A binder for this site on a bacterial DUF6922 domain-containing protein has to solve two chemical problems at once. It must cover the greasy tryptophan, leucine and isoleucine side chains exposed on the target's helices, while accommodating the lysines and arginines around them, whose charges are costly to bury without a partner.

Target sequence: MKTRTKNLNLPLFFKPLFWSHDFSSLDPQRHKKTIIVNSINYGEWKHWIWIVKFYGGKEVKKMIEEIPKTEFRAPALKLISLLLGIEKLKYASRSDYLKSQTNI

The starting design was an 80-residue minibinder: LKGRKFKSAAELVEASPGVDDLSAKDQADFVDQMFDEADRLEAEGSPQARAELKELLAAEIRTLRKIKRQFDRIFKLLNQ

Modelled complex:
């Protein structure tokens, strides 16, 4: 079990994602929504992995489900939702075809 | 592959082995093009479109599995 020794500051590699903010004032605990939304929309793999590690997969899933879909860039939302198991592949309702090709 | 717009299922299938070398953004854009083309072929519904759709969906599944493995590997490394 991982100990609770989380770094309370955003790593510096996040700075480019928050060009319109005072980066030094961003607090991962207070600004969770903004950090998750910008990481999904504009982030690299390291940003996506960091928010899942820091907040936990359950919390990121909850935020993705609660935040209006229009705040996300659709391709990014779709991919991270598939990776986190929130959304199934859209052809799952065509079970006969998908069963013949394998599950995701 | 980066930033390229593909115009057919065959092009997407042919390019798909290289997708896991892309950034998350470019992988998401490529996969979204696969989804859009699959939607187009499904709506068309012709025998040729159904054959193309079968190949595209197979490539889509393989591509998503590769991306998932990449994601899980990086996640595991960061948790150690």

Its second and third helices lay against the site. Every structure and binding outcome described here was computed rather than measured. Each variant was compared with its parent, the best design up to that point, and its mutations were carried forward only if it ranked higher.

## Variant 1: positions 28, 39 and 55

The mutations were A to M at position 28, D to K at 39 and E to M at 55. A28 had rested on target P75 and L79, D39 had bonded to target K90 and Y91, and E55 had no steady partner. The predicted effect was strongly negative, and no reliable binding mode emerged. Crowding at 28 or charge repulsion at 39 could have been responsible.

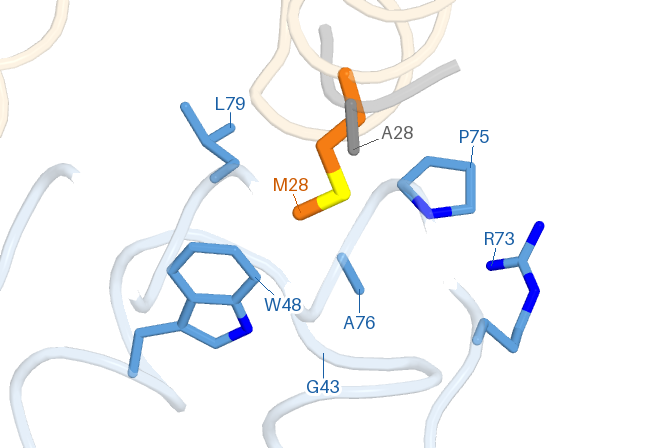
A to M at position 28 (old side chain gray, new orange), with target residues including P75 and L79 in blue. Throughout, dashed lines are the polar contacts of just the one model drawn; the discussion ignores those that don't recur across predictions.

## Variant 2: positions 28, 38 and 71

This variant combined A to G at position 28, A to L at 38 and F to I at 71. On the target, A28 had touched P75 and L79, A38 had grazed Y91, and F71 had covered W45, I49, L83 and L84. Binding was predicted to be severely impaired, and the binder could not be placed confidently. Glycine may have loosened the helix, or isoleucine may have underfilled the ring's space.

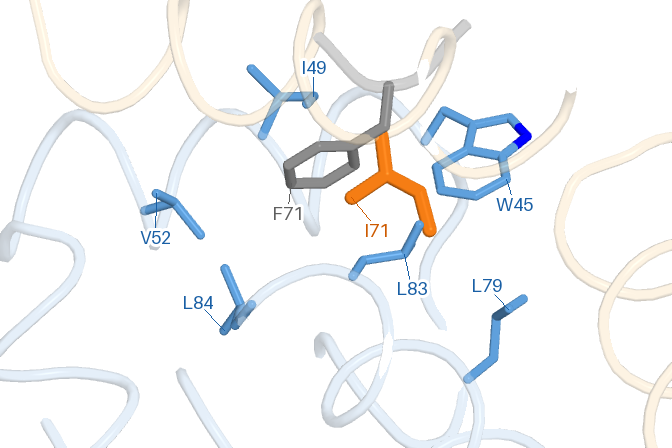
F to I at position 71, overlaid on the parent's pose, near target W45, I49, L83 and L84.

## Variant 3: position 74

I to Y at position 74 replaced a side chain lying against target I49. It was predicted to improve binding, and this variant became the parent. Tyrosine kept the same partner, perhaps covering it more broadly. Elsewhere, binder L64 reached target L89 and binder K68 hydrogen-bonded to the backbone of target L83, while binder D32 lost its salt bridge to target K78.

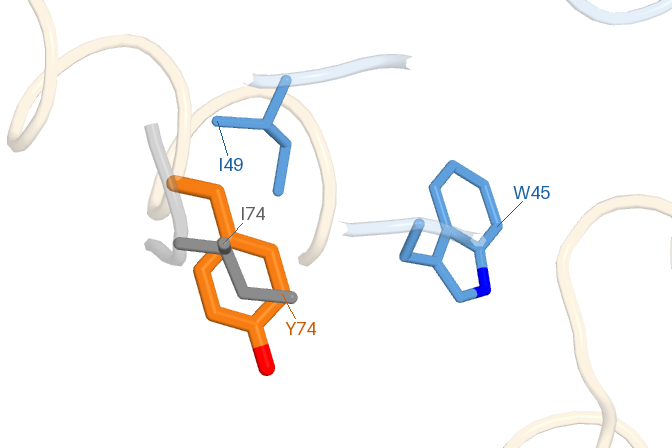
I to Y at position 74, beside target W45 and I49.

## Variant 4: position 28

A to L at position 28 enlarged the residue facing target P75 and L79. The predicted effect was large and negative, leaving no dependable pose. Although leucine suits greasy neighbors, this spot probably lacked room for it.

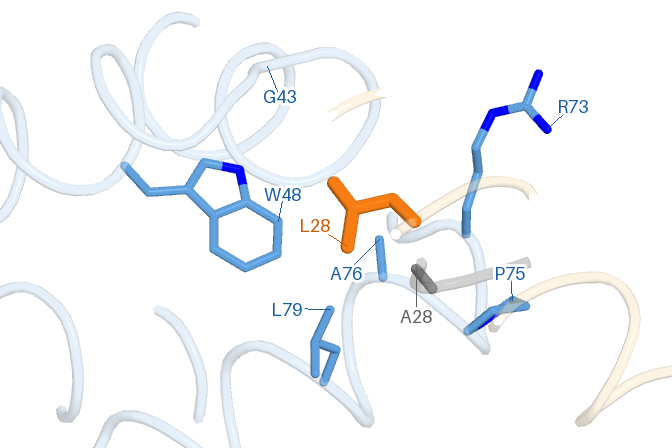
A to L at position 28, near target W48, P75 and L79.

## Variant 5: position 60

E to S at position 60 shortened a residue that only brushed target Y91. It was predicted to impair binding greatly, and the pose became uncertain. So faint a contact did not explain the result, although serine's weaker preference for helices may have mattered.

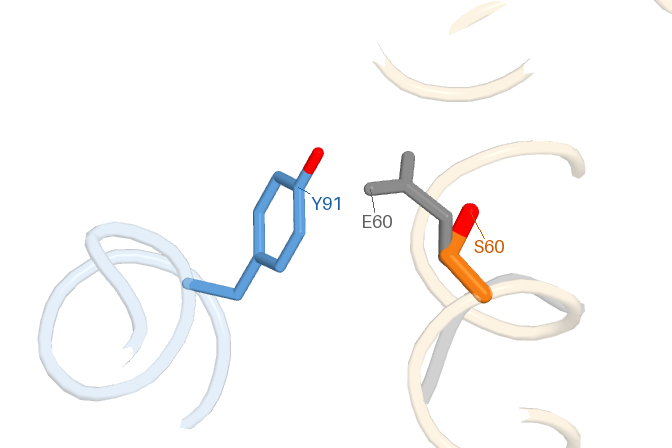
E to S at position 60, overlaid on the parent's pose, with target Y91.

## Variant 6: positions 54, 61 and 68

K to L at position 54 came with I to L at 61 and K to V at 68. K54 had no steady partner, I61 had skimmed target S95 and L98, and K68 had leaned on target L83 and bonded to its backbone. The predicted effect was sharply negative, with no trustworthy complex. Valine could not supply lysine's hydrogen bond, which was one possible cause.

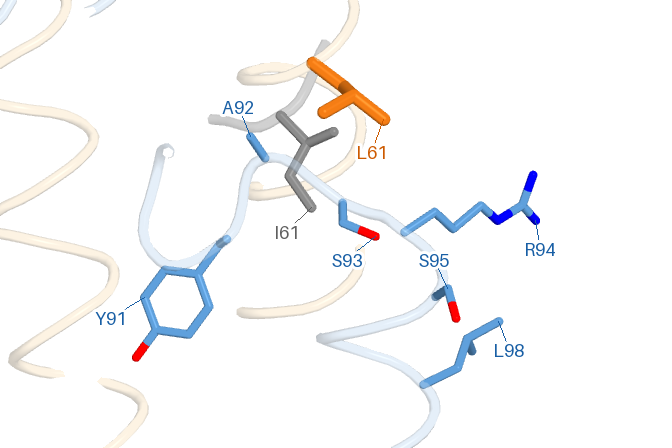
I to L at position 61, near target Y91, S95 and L98.

## Variant 7: positions 39, 42 and 67

The mutations were D to E at position 39, E to F at 42 and I to F at 67. In this parent only I67 had steady partners, target W45 and L83. Together they were predicted to impair binding. On the target, E39 grazed R94, F42 met R94 and Y97, and F67 exchanged L83 for L79. The added contacts may not have compensated for a poorer fit at 67.

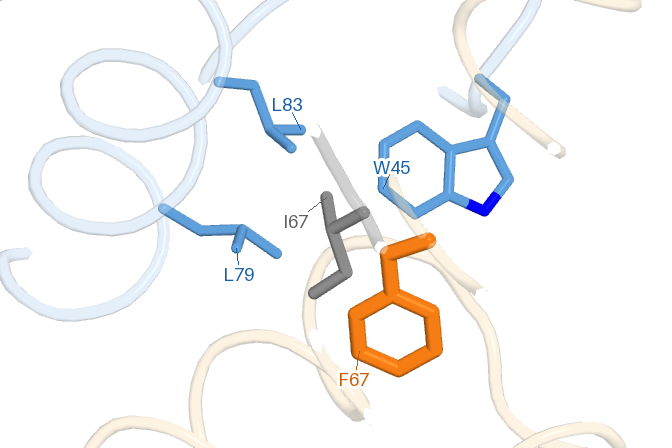
I to F at position 67, among target W45, L79 and L83.

## Variant 8: positions 23, 57 and 71

S to K at position 23 joined L to F at 57 and F to N at 71. S23 had brushed target W45, L57 had touched target Y91, and F71 had covered target W45, L83 and L84. A strongly negative effect was predicted, without a credible pose. Placing polar asparagine on a greasy patch was a plausible cause, though it was not tested alone.

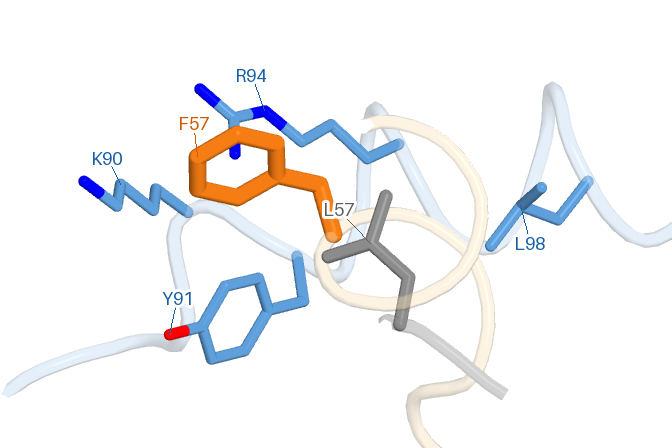
L to F at position 57, overlaid on the parent's pose, near target Y91, R94 and L98.

## Variant 9: position 22

L to F at position 22 altered a loop residue with a backbone hydrogen bond to target W45. The predicted effect was negative. F22 held no steady contact, although binder D39 gained a salt bridge to target R94. The ring may have shifted the loop out of bonding position.

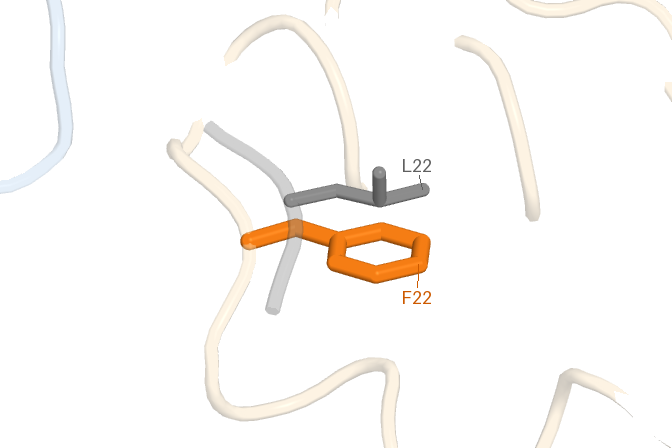
L to F at position 22, with no target residue close enough to draw.

## Variant 10: position 29

D to Q at position 29 neutralized the salt-bridge partner of target R73. Predicted binding was essentially unchanged, so the parent stayed. Q29 only grazed target R73 and P75, but binder K25 no longer sat near that arginine. Relieved repulsion may have offset the lost attraction.

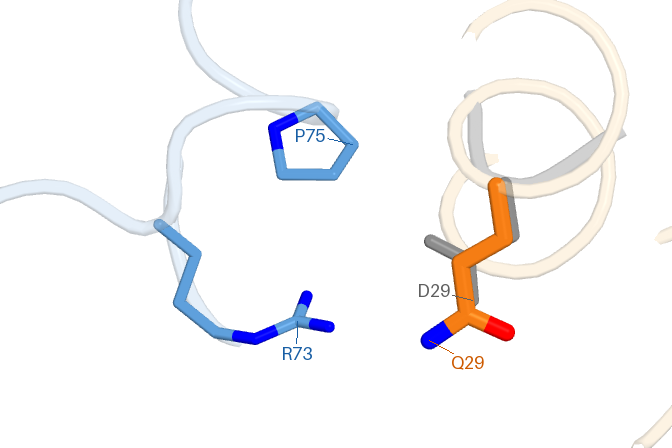
D to Q at position 29, beside target R73 and P75.

## Variant 11: positions 29, 75 and 78

This variant carried D to R at position 29, F to M at 75 and L to Y at 78. On the target, D29 had paired with R73, F75 had touched V52, and L78 had met I49 and K53. The predicted effect was positive, and all three passed into the new parent.

M75 spanned target I49, V52 and K53, with a backbone hydrogen bond to the lysine. Y78 added packing and a hydrogen bond with target W50. R29 merely brushed target P75, and binder K25 was no longer near target R73. Broader coverage of the target helix may have helped, but this variant could not apportion the credit.

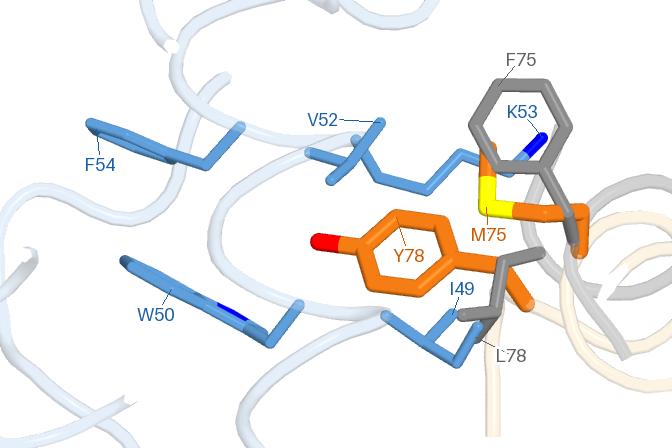
L to Y at position 78 and F to M at 75, with the old binder overlaid on the new pose, near target I49, W50, V52 and K53.

## Variant 12: positions 54, 60 and 78

K to R at position 54, E to Q at 60 and Y to L at 78 came together. On the target, K54 had touched Y97, E60 had skimmed L89, and Y78 had engaged I49, W50 and K53. The set was predicted to impair binding severely. R54 had no steady partner, Q60 met target L98, L78 lacked the contact with target W50, and binder M75 let go of target K53. Any of these shifts could have contributed.

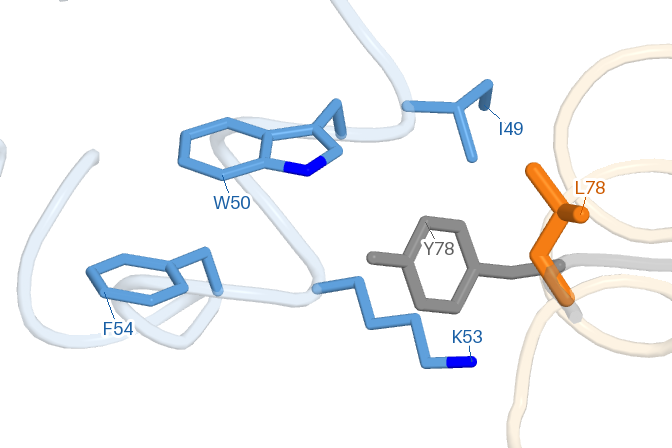
Y to L at position 78, beside target I49, W50 and K53.

## Variant 13: position 75

M to F at position 75 changed the residue spanning target I49, V52 and K53. Its predicted effect was strongly negative. Phenylalanine retained only target V52, suggesting that flexible methionine followed this surface better than a rigid ring.

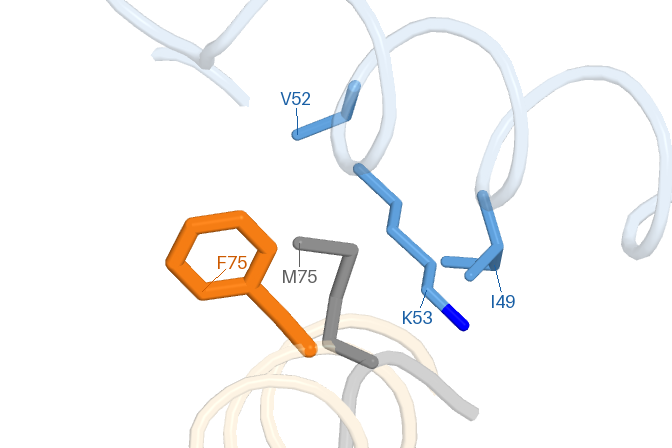
M to F at position 75, facing target I49, V52 and K53.

## Variant 14: positions 57, 67 and 75

The mutations were L to F at position 57, I to W at 67 and M to Y at 75. On the target, L57 had touched Y91 and Y97, I67 had met W45 and L83, and M75 had covered I49, V52 and K53. Binding was predicted to be greatly impaired. F57 kept its partners, W67 traded target L83 for L79, and Y75 made no steady contact. Other contacts with target W45 and I49 vanished, as though the added bulk had pried the surfaces apart.

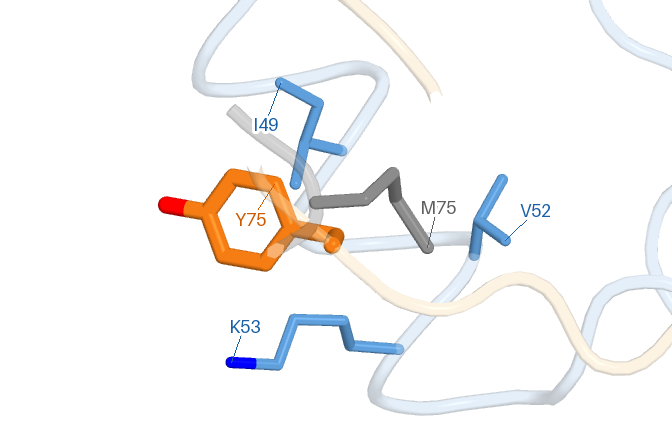
M to Y at position 75, with target I49, V52 and K53.

## Variant 15: positions 70, 74 and 75

Q to R at position 70 accompanied Y to I at 74 and M to F at 75. On the target, Q70 had grazed W45, Y74 had covered W45 and I49, and M75 had spanned I49, V52 and K53. A negative effect was predicted. Neither R70 nor I74 held target W45, and F75 kept methionine's partners without its backbone hydrogen bond. Touching the same residues apparently did not ensure an equally good fit.

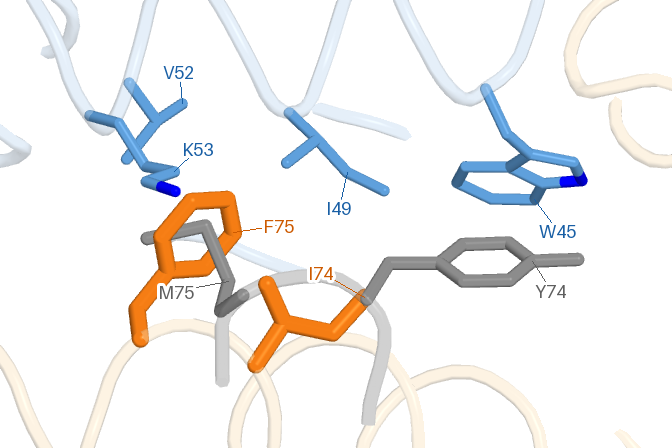
M to F at position 75 and Y to I at 74, near target W45, I49, V52 and K53.

## Variant 16: positions 42, 61 and 71

This variant had E to Y at position 42, I to E at 61 and F to W at 71. On the target, E42 had paired with K90 and touched Y91, I61 had skimmed S93 and R94, and F71 had covered W45, I49, L83 and L84. The predicted effect was about neutral, and the parent was retained. Y42 and E61 lacked steady partners, while W71 gained target W48 and V52 but lost L84. Wider packing may have balanced the losses, which included binder K68's hydrogen bond.

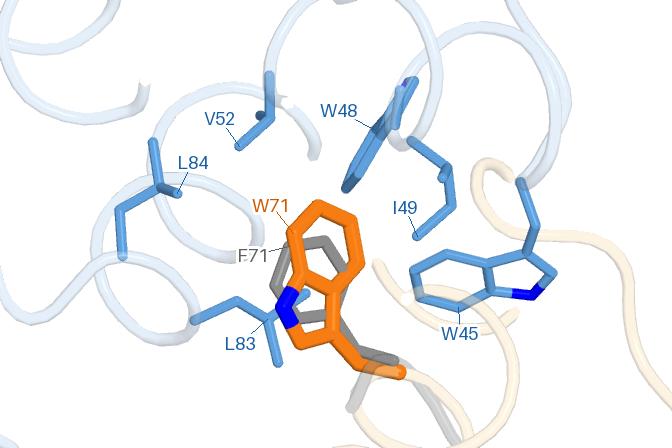
F to W at position 71, among target W45, W48, I49, V52 and L83.

## Variant 17: positions 27, 29 and 78

Q to A at position 27 joined R to D at 29 and Y to L at 78. On the target, Q27 had rested on W45, R29 had brushed P75, and Y78 had engaged I49, W50 and K53. The combination was predicted to improve binding and became the parent.

A27 still touched target W45, D29 regained its salt bridge to target R73, and L78 kept target I49 and K53. Binder L22 formed a backbone hydrogen bond to target W45 and binder F71 reached target W48, although binder K25 again neared target R73. Alanine may have allowed a closer approach, but its role was not isolated.

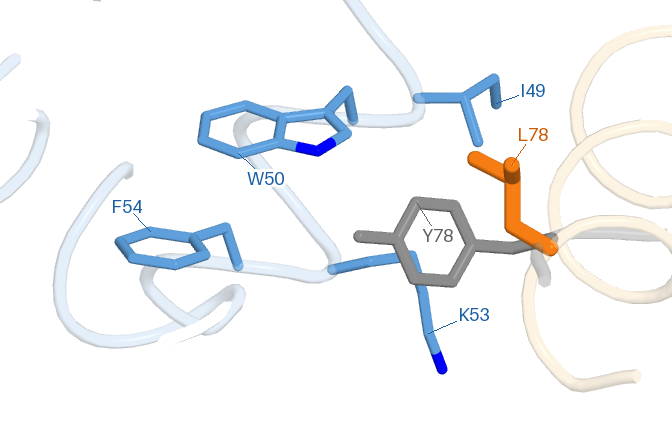
Y to L at position 78, near target I49, W50 and K53.

## Variant 18: position 64

L to V at position 64 trimmed a side chain touching target L89. Predicted binding hardly moved, and the mutation was not kept. V64 met target L82 and L89, while binder I61 gained target L89 and A92, so local repacking probably absorbed the change.

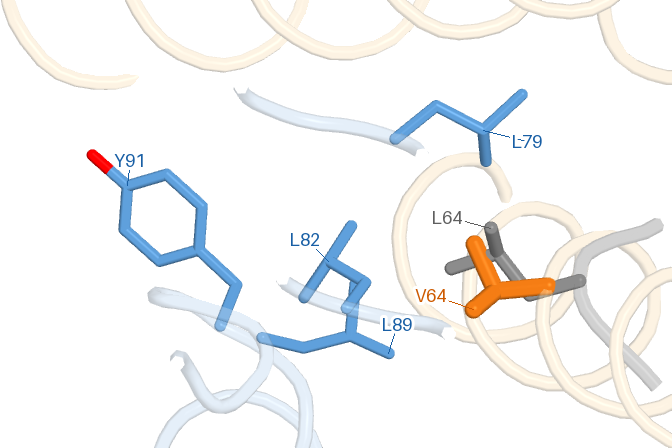
L to V at position 64, beside target L82 and L89.

## The resulting design

Variant 17 was the best overall, with a confidently modelled interface and predicted binding far better than the start's. Its net mutations were Q to A at position 27, I to Y at 74 and F to M at 75.

Final sequence: LKGRKFKSAAELVEASPGVDDLSAKDAADFVDQMFDEADRLEAEGSPQARAELKELLAAEIRTLRKIKRQFDRYMKLLNQ

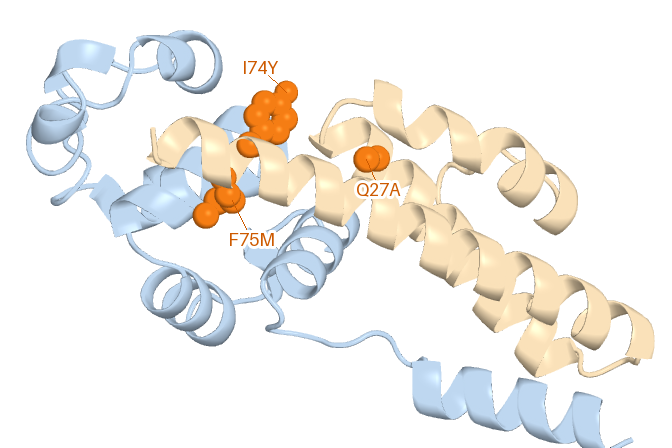
The final complex, with the target pale blue, the binder pale orange and side chains that differ from the start as orange spheres.

The predictions favored a closely fitted hydrophobic face over target W45, I49, V52 and L83. On the binder, that meant isoleucine at 67, an aromatic ring at 71, tyrosine at 74 and flexible methionine at 75, with leucine sufficient at 78. Small alanines at 27 and 28 suited the neighboring helix. Around this core, binder D29 and D39 paired with target arginines, while binder L22 and K68 supplied hydrogen bonds.

Single mutations argued against extra bulk at 28, phenylalanine at 22 or 75, and serine at 60. Less certainly, combined mutations argued against rings at 67, a positive charge at 39 and a smaller or polar residue at 71.